The target was an AlpA family transcriptional regulator from Pseudomonadota.

Target sequence: MTTCLLRLREVERRVGLGRTAIYQRITSGTFPRPVKLGTSSLWVDSEIEAWVSERIRERDLVDGWLAGKALKT

Starting antibody Fv, numbered sequentially along each chain: VH: EVQLQESGPSLVKPSQTLSLTCSVTGDSITNSFWSWIRKFPGNKLEYMGYILGLETIYYHPSLKSRISITRDTSKNQYYLQLNSVTTEDTATYYCASLELGVWGAGTTVTVSS VL: DIVLTQSPATLSVTPGDSVSLSCRASQSIDDALHWYQQKSHESPRLLIKYASESASGIPSRFSGSGSGTDFTLSINSVETEDFGMYFCQQAYTLPVTFGGGTKLEIK

Predicted structure:
């Protein structure tokens, strides 16, 4: 997979959050920080994908426990 | 071995915010979901909510307007805030991992003038 | 919310007796029922998970049975250390709910 840098609009599209929500999370340390290229803020695509994947894992952990089965390790 | 310990004030005045800390040792708080549960006088237990990882949060619907659960992964702690408390919020508050079946010893909070 | 009704509210027994505690759910929760023991001024101790699976380190005199709506915790030959409160907890759906408890006390 080729690494690329994403502009904010594409990041918003991929994570389903607006600018304010993204930057709040960057401030609190819960979202990938951008790479600064001059005055531009750009995000590493694999870091955004990892962030999304972790949200899915979190949902699945809770759903697994509620279904009467512990999630396998 | 995973251990949880609650800390915070034992007395809070009505209309103020109740704030509690849970300190977790023996595992990272990123590895499970972490709950707040309270026991009222008379031994009735109420599930308040959980936090999981960075973003996944659940709040009991009856508390949703006044509760906040947050965490600090660098301190391996998570927190409860309950706003606008009344005497009906007097209880023993527990932090717990229900997935692991481990609870703290509990901290009693009295809401009184 | 799923209501868990525990009965009896109090059991008075002599050490050596065998007892059964009941937990009834307001709807089917399959096997998603856990049992806890809590003694005065202590944290709850997980005894039985998923209706019938012993938690780690729990004496064999504790056993659980049931599915659907009716669940039983059995204690064979009660020991003096077993007196205290017993709660059931469902993990079938949110919010997690607890039974009102059964107090096991010495006769």
């Amino acid at each position: 997979m080729t690494t690329c840098l994403l502009r904010l609009r594409e990041v918003e599209r991929r994570v389903g959050l607006g600018r304010t929500a993204i930057y709040q999370r960057i401030t609190s340390g819960t979202f990938p920080r951008p790479v600064k290229l001059g005055t531009s803020s750009l995000w590493v695509d694999s870091e955004i994908e990892a962030w999304v994947s972790e949200r899915i894992r979190e949902r699945d952990l809770v759903d697994g426990w509620l279904a009467g089965k512990a999630l396998k390790t | 071995e995973v251990q949880l310990q609650e800390s915070g004030p034992s007395l809070v005045k009505p209309s103020q915010t109740l704030s509690l800390t849970c300190s977790v040792t023996g595992d990272s708080i990123t590895n499970s979901f972490w709950s707040w549960i309270r026991k009222f006088p008379g031994n009735k237990l109420e599930y308040m909510g959980y936090i999981l990882g960075l973003e996944t949060i659940y709040y009991h619907p009856s508390l949703k307007s006044r509760i906040s659960i947050t965490r600090d992964t660098s301190k391996n702690q998570y927190y409860l805030q309950l706003n606008s408390v009344t005497t009906e919020d007097t209880a023993t508050y527990y932090c717990a991992s229900l997935e692991l079946g481990v609870w703290g010893a509990g901290t009693t909070v009295t809401v009184s003038s | 919310d799923i209501v868990l009704t525990q009965s009896p509210a109090t059991l008075s027994v002599t050490p050596g007796d065998s007892v059964s505690l009941s937990c009834r759910a307001s709807q089917s929760i399959d096997d998603a029922l856990h049992w806890y023991q809590q003694k005065s001024h202590e944290s709850p101790r997980l005894l039985i998970k998923y209706a019938s699976e012993s938690a780690s380190g729990i004496p064999s005199r504790f056993s659980g049975s049931g599915s659907g709506t009716d669940f039983t915790l059995s204690i064979n030959s009660v020991e003096t250390e077993d007196f205290g409160m017993y709660f059931c907890q469902q993990a079938y759906t949110l919010p997690v709910t607890f039974g009102g408890g059964t107090k096991l006390e010495i006769k």

All structures and outcomes described here are unverified predictions from a structural model, not measurements.

## Mutant 1

The interaction made by the light-chain Y50F, Y92F and L94P mutant was predicted to lose strength against the starting design. Light-chain Y50 had packed against target G68, while L94 and, marginally, Y92 had touched target L66. The mutant could not be placed reliably, leaving the cause unresolved.

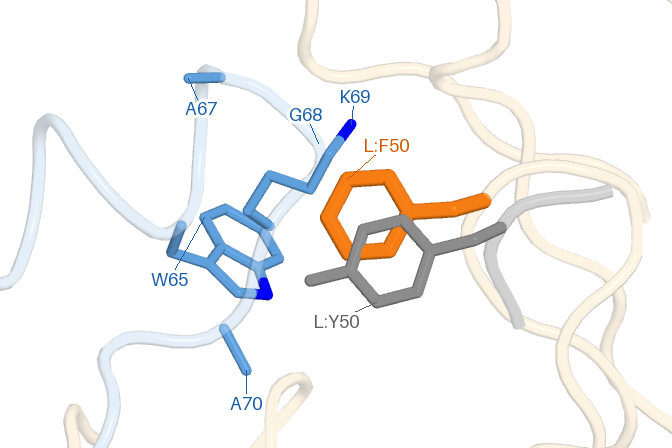
Light-chain Y50F laid onto the earlier pose near target W65, A67 and G68, with the old side chain gray, the new one orange and target residues blue. Dashes in these pictures mark polar contacts in a single prediction; the text follows the consensus of the predictions, so the two can differ.

## Mutant 2

Put simply, heavy-chain L52F made the modelled binder stick less tightly. The leucine, in CDR-H2, had rested on target E58 and L61. No dependable pose emerged, but the larger ring may have fitted poorly among its existing neighbours. The starting design was retained.

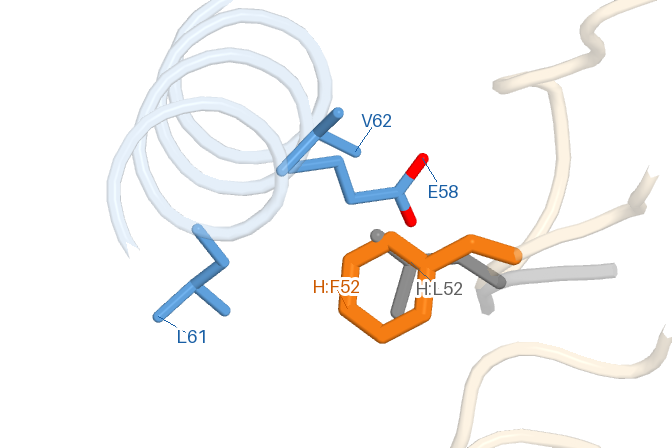
Heavy-chain L52F near target E58, L61 and V62.

## Mutant 3

The heavy-chain L52F, E55Y and T56S mutant was built from the starting design and was predicted to be the stronger binder. The pose shifted, and F52 added target E54 and R57 to the leucine's contacts. Y55 gave up the glutamate's salt bridge to target R25 but packed against target T30, F31, P32 and W51, a largely nonpolar patch suited to a ring. S56 kept the threonine's hydrogen bond to target E58 and added others to E54 and R55.

Since L52F alone had been unfavorable, the gain presumably required one or both accompanying mutations. All three were carried forward.

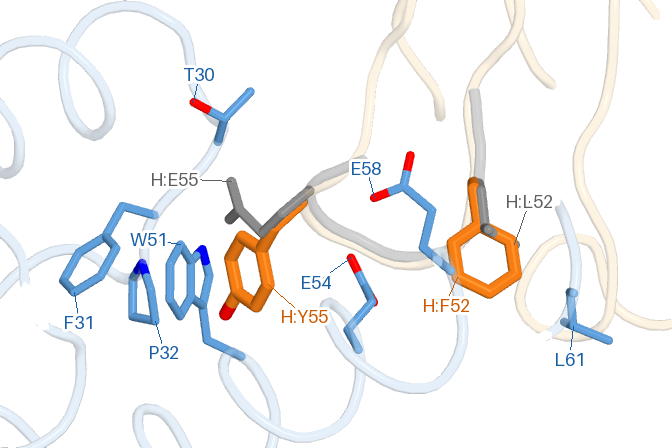
Heavy-chain E55Y and L52F near target T30, F31, P32, W51, E54, E58 and L61, with the old binder laid onto the new pose.

## Mutant 4

Heavy-chain F52I was expected to weaken the complex greatly relative to the best design so far. The mutant's placement was uncertain, but a short, branched side chain probably could not replace the ring's broad contact with target E54, R57, E58 and L61.

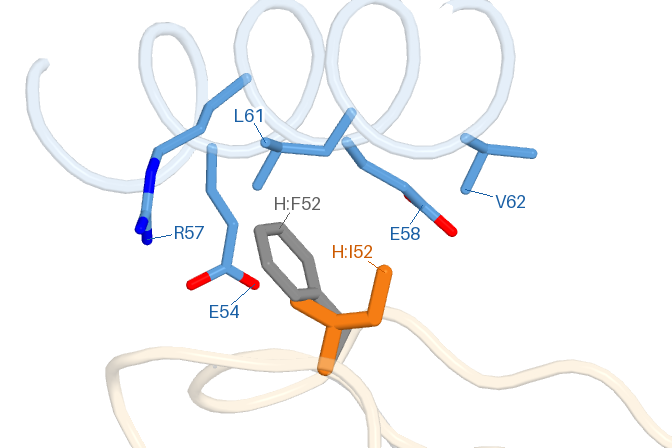
Heavy-chain F52I laid onto the earlier pose near target E54, R57, E58 and L61.

## Mutant 5

The predicted outcome of heavy-chain Y50N and S56R with light-chain T93V was a large loss of binding. Heavy-chain Y50 and S56 had both hydrogen-bonded to target E58, whereas light-chain T93 had only grazed target L66. No reliable pose was found. Asparagine may have been too short, or arginine too bulky, to preserve those bonds.

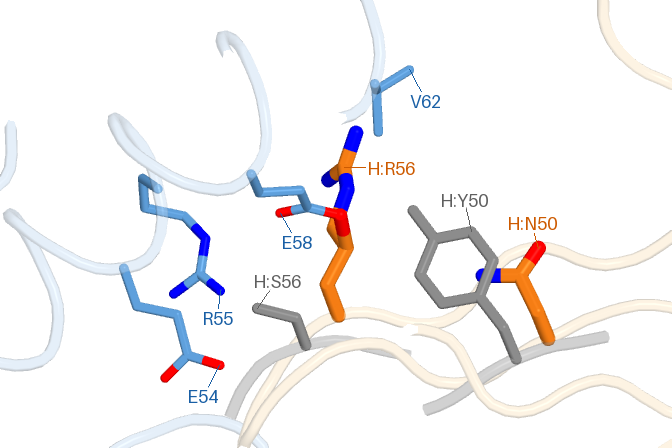
Heavy-chain S56R and Y50N near target E54, R55, E58 and V62.

## Mutant 6

Following heavy-chain F52Y and G53N, predicted binding was sharply reduced. F52 had lain along the target helix, with G53 just reaching target E54. The added hydroxyl or the new side chain could have crowded this spot, although the binding mode was too uncertain to tell.

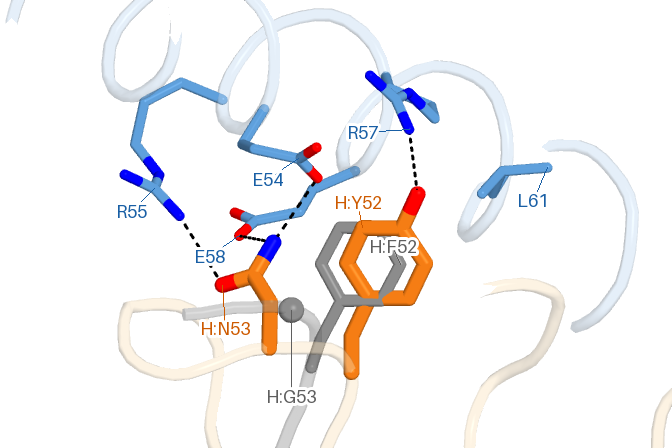
Heavy-chain F52Y and G53N near target E54, R57, E58 and L61.

## Mutant 7

The interaction made by the heavy-chain N31R and F33D, light-chain S52E mutant lost strength in the model against the best design so far. None of the replaced residues had held a steady contact in that design. Light-chain E52 formed a salt bridge with target K72, but heavy-chain R31 brushed the like-charged target R57, and D33 brought a charge beside hydrophobic target L61 and W65. These mismatches may have outweighed the salt bridge.

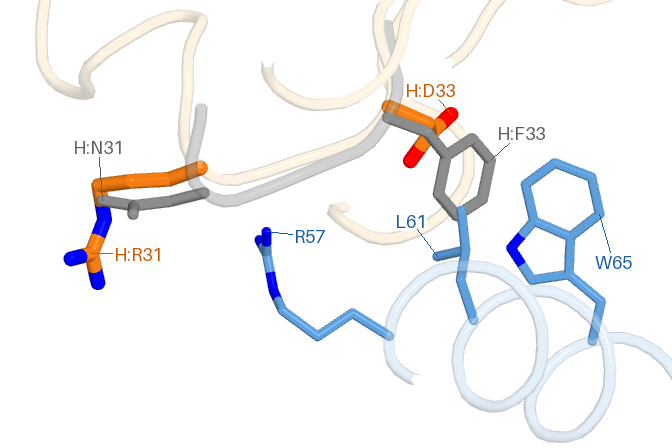
Heavy-chain F33D and N31R near target R57, L61 and W65.

## Mutant 8

Heavy-chain F33L made the binder stick more tightly in the prediction. Where the phenylalanine had lacked a stable contact, this CDR-H1 leucine packed against target L61, V62 and W65. Heavy-chain Y47 also gained packing on target W65, and heavy-chain Y50 on target E58 and V62. Leucine apparently fitted this hydrophobic patch better than a rigid ring, and it was kept.

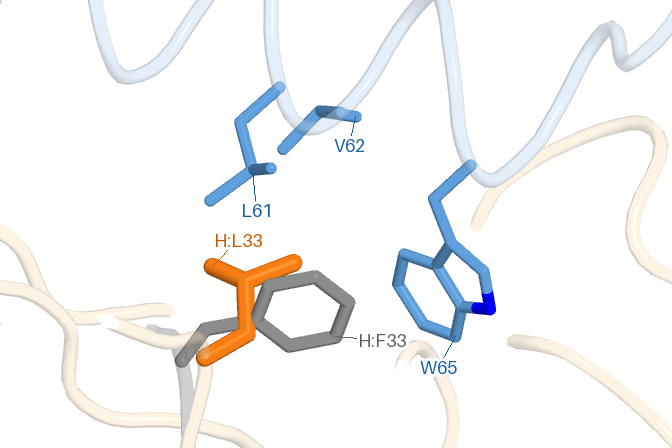
Heavy-chain F33L near target L61, V62 and W65.

## Mutant 9

The heavy-chain Y55H and I57H, light-chain L94V mutant was built from the best design so far and was predicted to be much the weaker binder. Heavy-chain H55 kept most of the tyrosine's contacts but lost its packing on target E54, and H57 only skimmed target S28 and T30, where isoleucine had packed on T30. Light-chain V94 traded target W65 for L66. Heavy-chain S56 also lost its hydrogen bonds to target E54 and R55, suggesting that CDR-H2 had loosened.

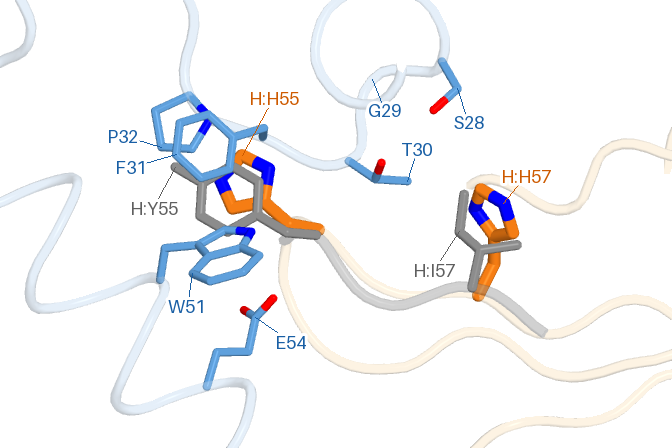
Heavy-chain Y55H and I57H near target S28, T30, F31, P32, W51 and E54.

## Mutant 10

Heavy-chain E99P with light-chain E53Q was expected to strengthen the complex. Heavy-chain P99, in CDR-H3, kept the glutamate's contact with target W65 but lost L61, and light-chain Q53 gave up a faint contact with target K72. The contacts did not explain the gain, though proline may have stiffened the loop or helped by removing a charge from a hydrophobic surface. Both mutations were carried forward.

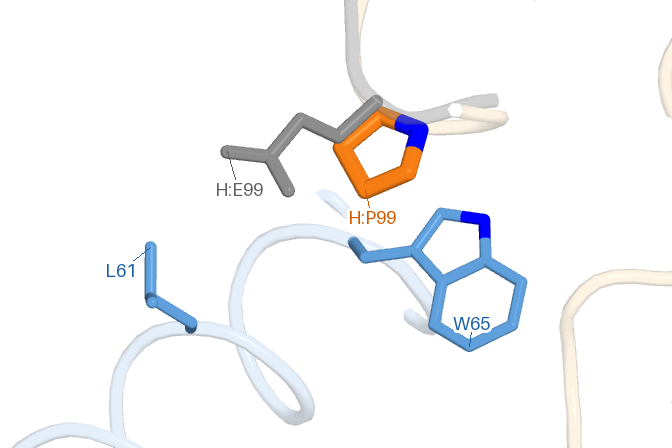
Heavy-chain E99P near target L61 and W65.

## Mutant 11

The computed outcome of heavy-chain L33S was a large loss of binding. The leucine had covered target L61, V62 and W65, whereas serine scarcely reached L61. Heavy-chain Y47 and Y50 lost their packing on target W65 and V62, respectively, and light-chain Y50 exchanged a hydrogen bond to target G64 for contact with L71. The small polar side chain probably left the hydrophobic patch unfilled.

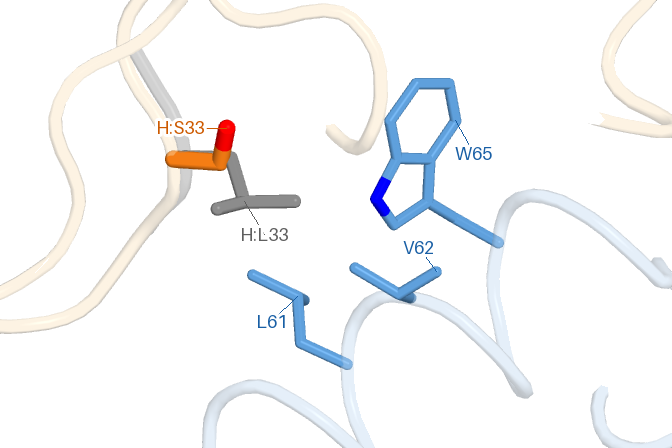
Heavy-chain L33S near target L61, V62 and W65.

## Mutant 12

Following heavy-chain Y50H and light-chain D31W, modelled binding was greatly reduced. Heavy-chain Y50 had hydrogen-bonded to target E58 and packed on E58 and V62, but the shorter histidine held no lasting contact. Light-chain W31 reached target A67 and G68, which the aspartate had not, yet this apparently did not compensate.

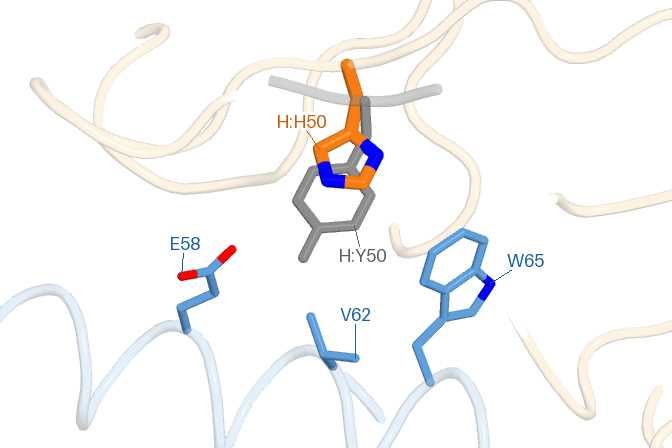
Heavy-chain Y50H near target E58, V62 and W65.

## Mutant 13

The interaction made by the heavy-chain F52V and L98W, light-chain A91I mutant was predicted to lose much of the strength of the best design so far. Its pose could not be established. Valine removed the ring lying along target E54, R57, E58 and L61, while the other mutations may have overfilled sites where heavy-chain L98 had met target W65 and light-chain A91 had met L66.

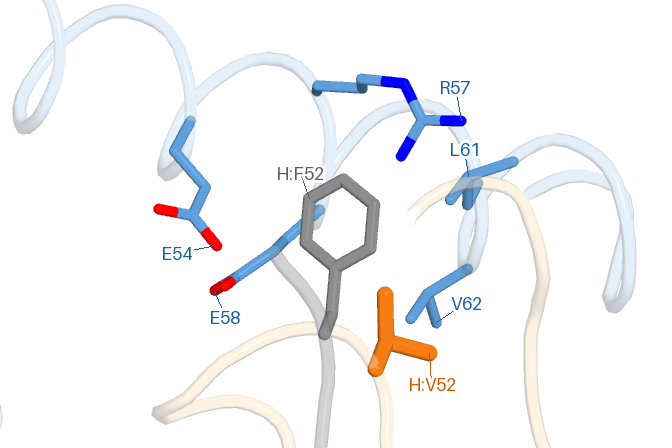
Heavy-chain F52V near target E54, R57, E58 and L61.

## Mutant 14

Put simply, heavy-chain Y55N, L98S and P99V made the modelled binder stick far less tightly. Y55 had covered the patch around target F31, P32 and W51, and L98 and P99 had both rested on target W65. No trustworthy pose resulted, possibly because small polar residues replaced nonpolar packing at both sites.

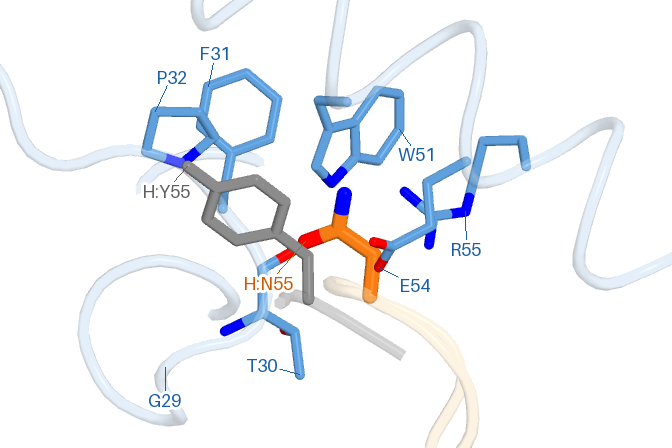
Heavy-chain Y55N laid onto the earlier pose near target T30, F31, P32, W51 and E54.

## Mutant 15

The heavy-chain Y50F and P99F, light-chain Y50L mutant, built from the best design so far, was predicted to be a far weaker binder. Heavy-chain F50 lacked the hydroxyl that had bonded to target E58 and packed on W65 instead, while F99 moved from target W65 to L61 and K72. Light-chain L50 only grazed target K69, losing the tyrosine's packing on A67 and G68 and its hydrogen bonds to the backbone of G64 and W65. The lost hydrogen bonds plausibly contributed.

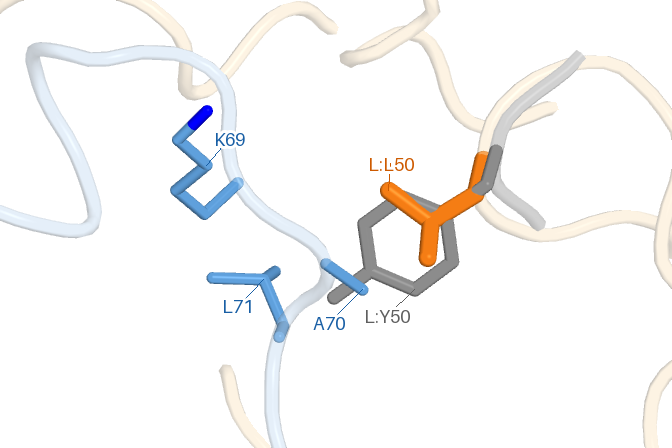
Light-chain Y50L near target K69, A70 and L71, with the old binder laid onto the new pose.

## Best design and target preferences

Mutant 10 was the best overall, with a confidently modelled interface and far stronger predicted binding than the starting design. It carried heavy-chain F33L, L52F, E55Y, T56S and E99P, and light-chain E53Q.

Final sequence: VH: EVQLQESGPSLVKPSQTLSLTCSVTGDSITNSLWSWIRKFPGNKLEYMGYIFGLYSIYYHPSLKSRISITRDTSKNQYYLQLNSVTTEDTATYYCASLPLGVWGAGTTVTVSS VL: DIVLTQSPATLSVTPGDSVSLSCRASQSIDDALHWYQQKSHESPRLLIKYASQSASGIPSRFSGSGSGTDFTLSINSVETEDFGMYFCQQAYTLPVTFGGGTKLEIK

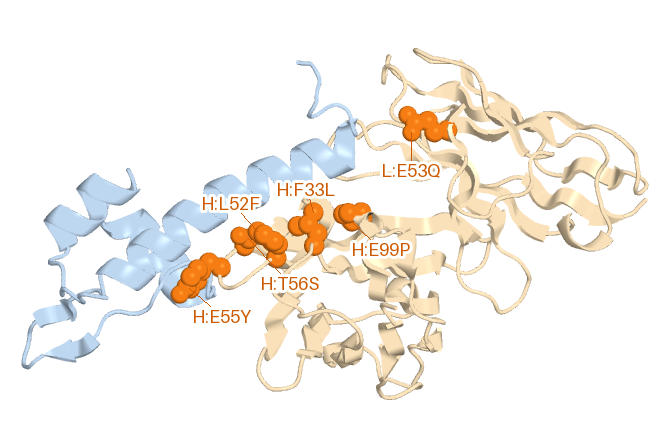
The final complex, with the target pale blue, the binder pale orange and the side chains that differ from the start as orange spheres.

The predictions favored nonpolar cover for target L61, V62, W65 and L66, supplied by heavy-chain L33, Y47, L98 and P99 and light-chain A91, L94 and V96. In CDR-H2, they favored phenylalanine at 52 along the target helix, together with tyrosine at 55 against target T30, F31, P32 and W51 and a small hydroxyl side chain at 56 bonding to target E54, R55 and E58. Tyrosine at position 50 of each chain provided further hydrogen bonds, from the heavy chain to target E58 and from the light chain to the backbone of target G64 and W65.

Single mutations argued against serine at heavy-chain 33, isoleucine in place of heavy-chain F52, and introducing F52 on its own. Less directly, combined mutations argued against charge at heavy-chain 33 and against replacing heavy-chain Y55 or either Y50.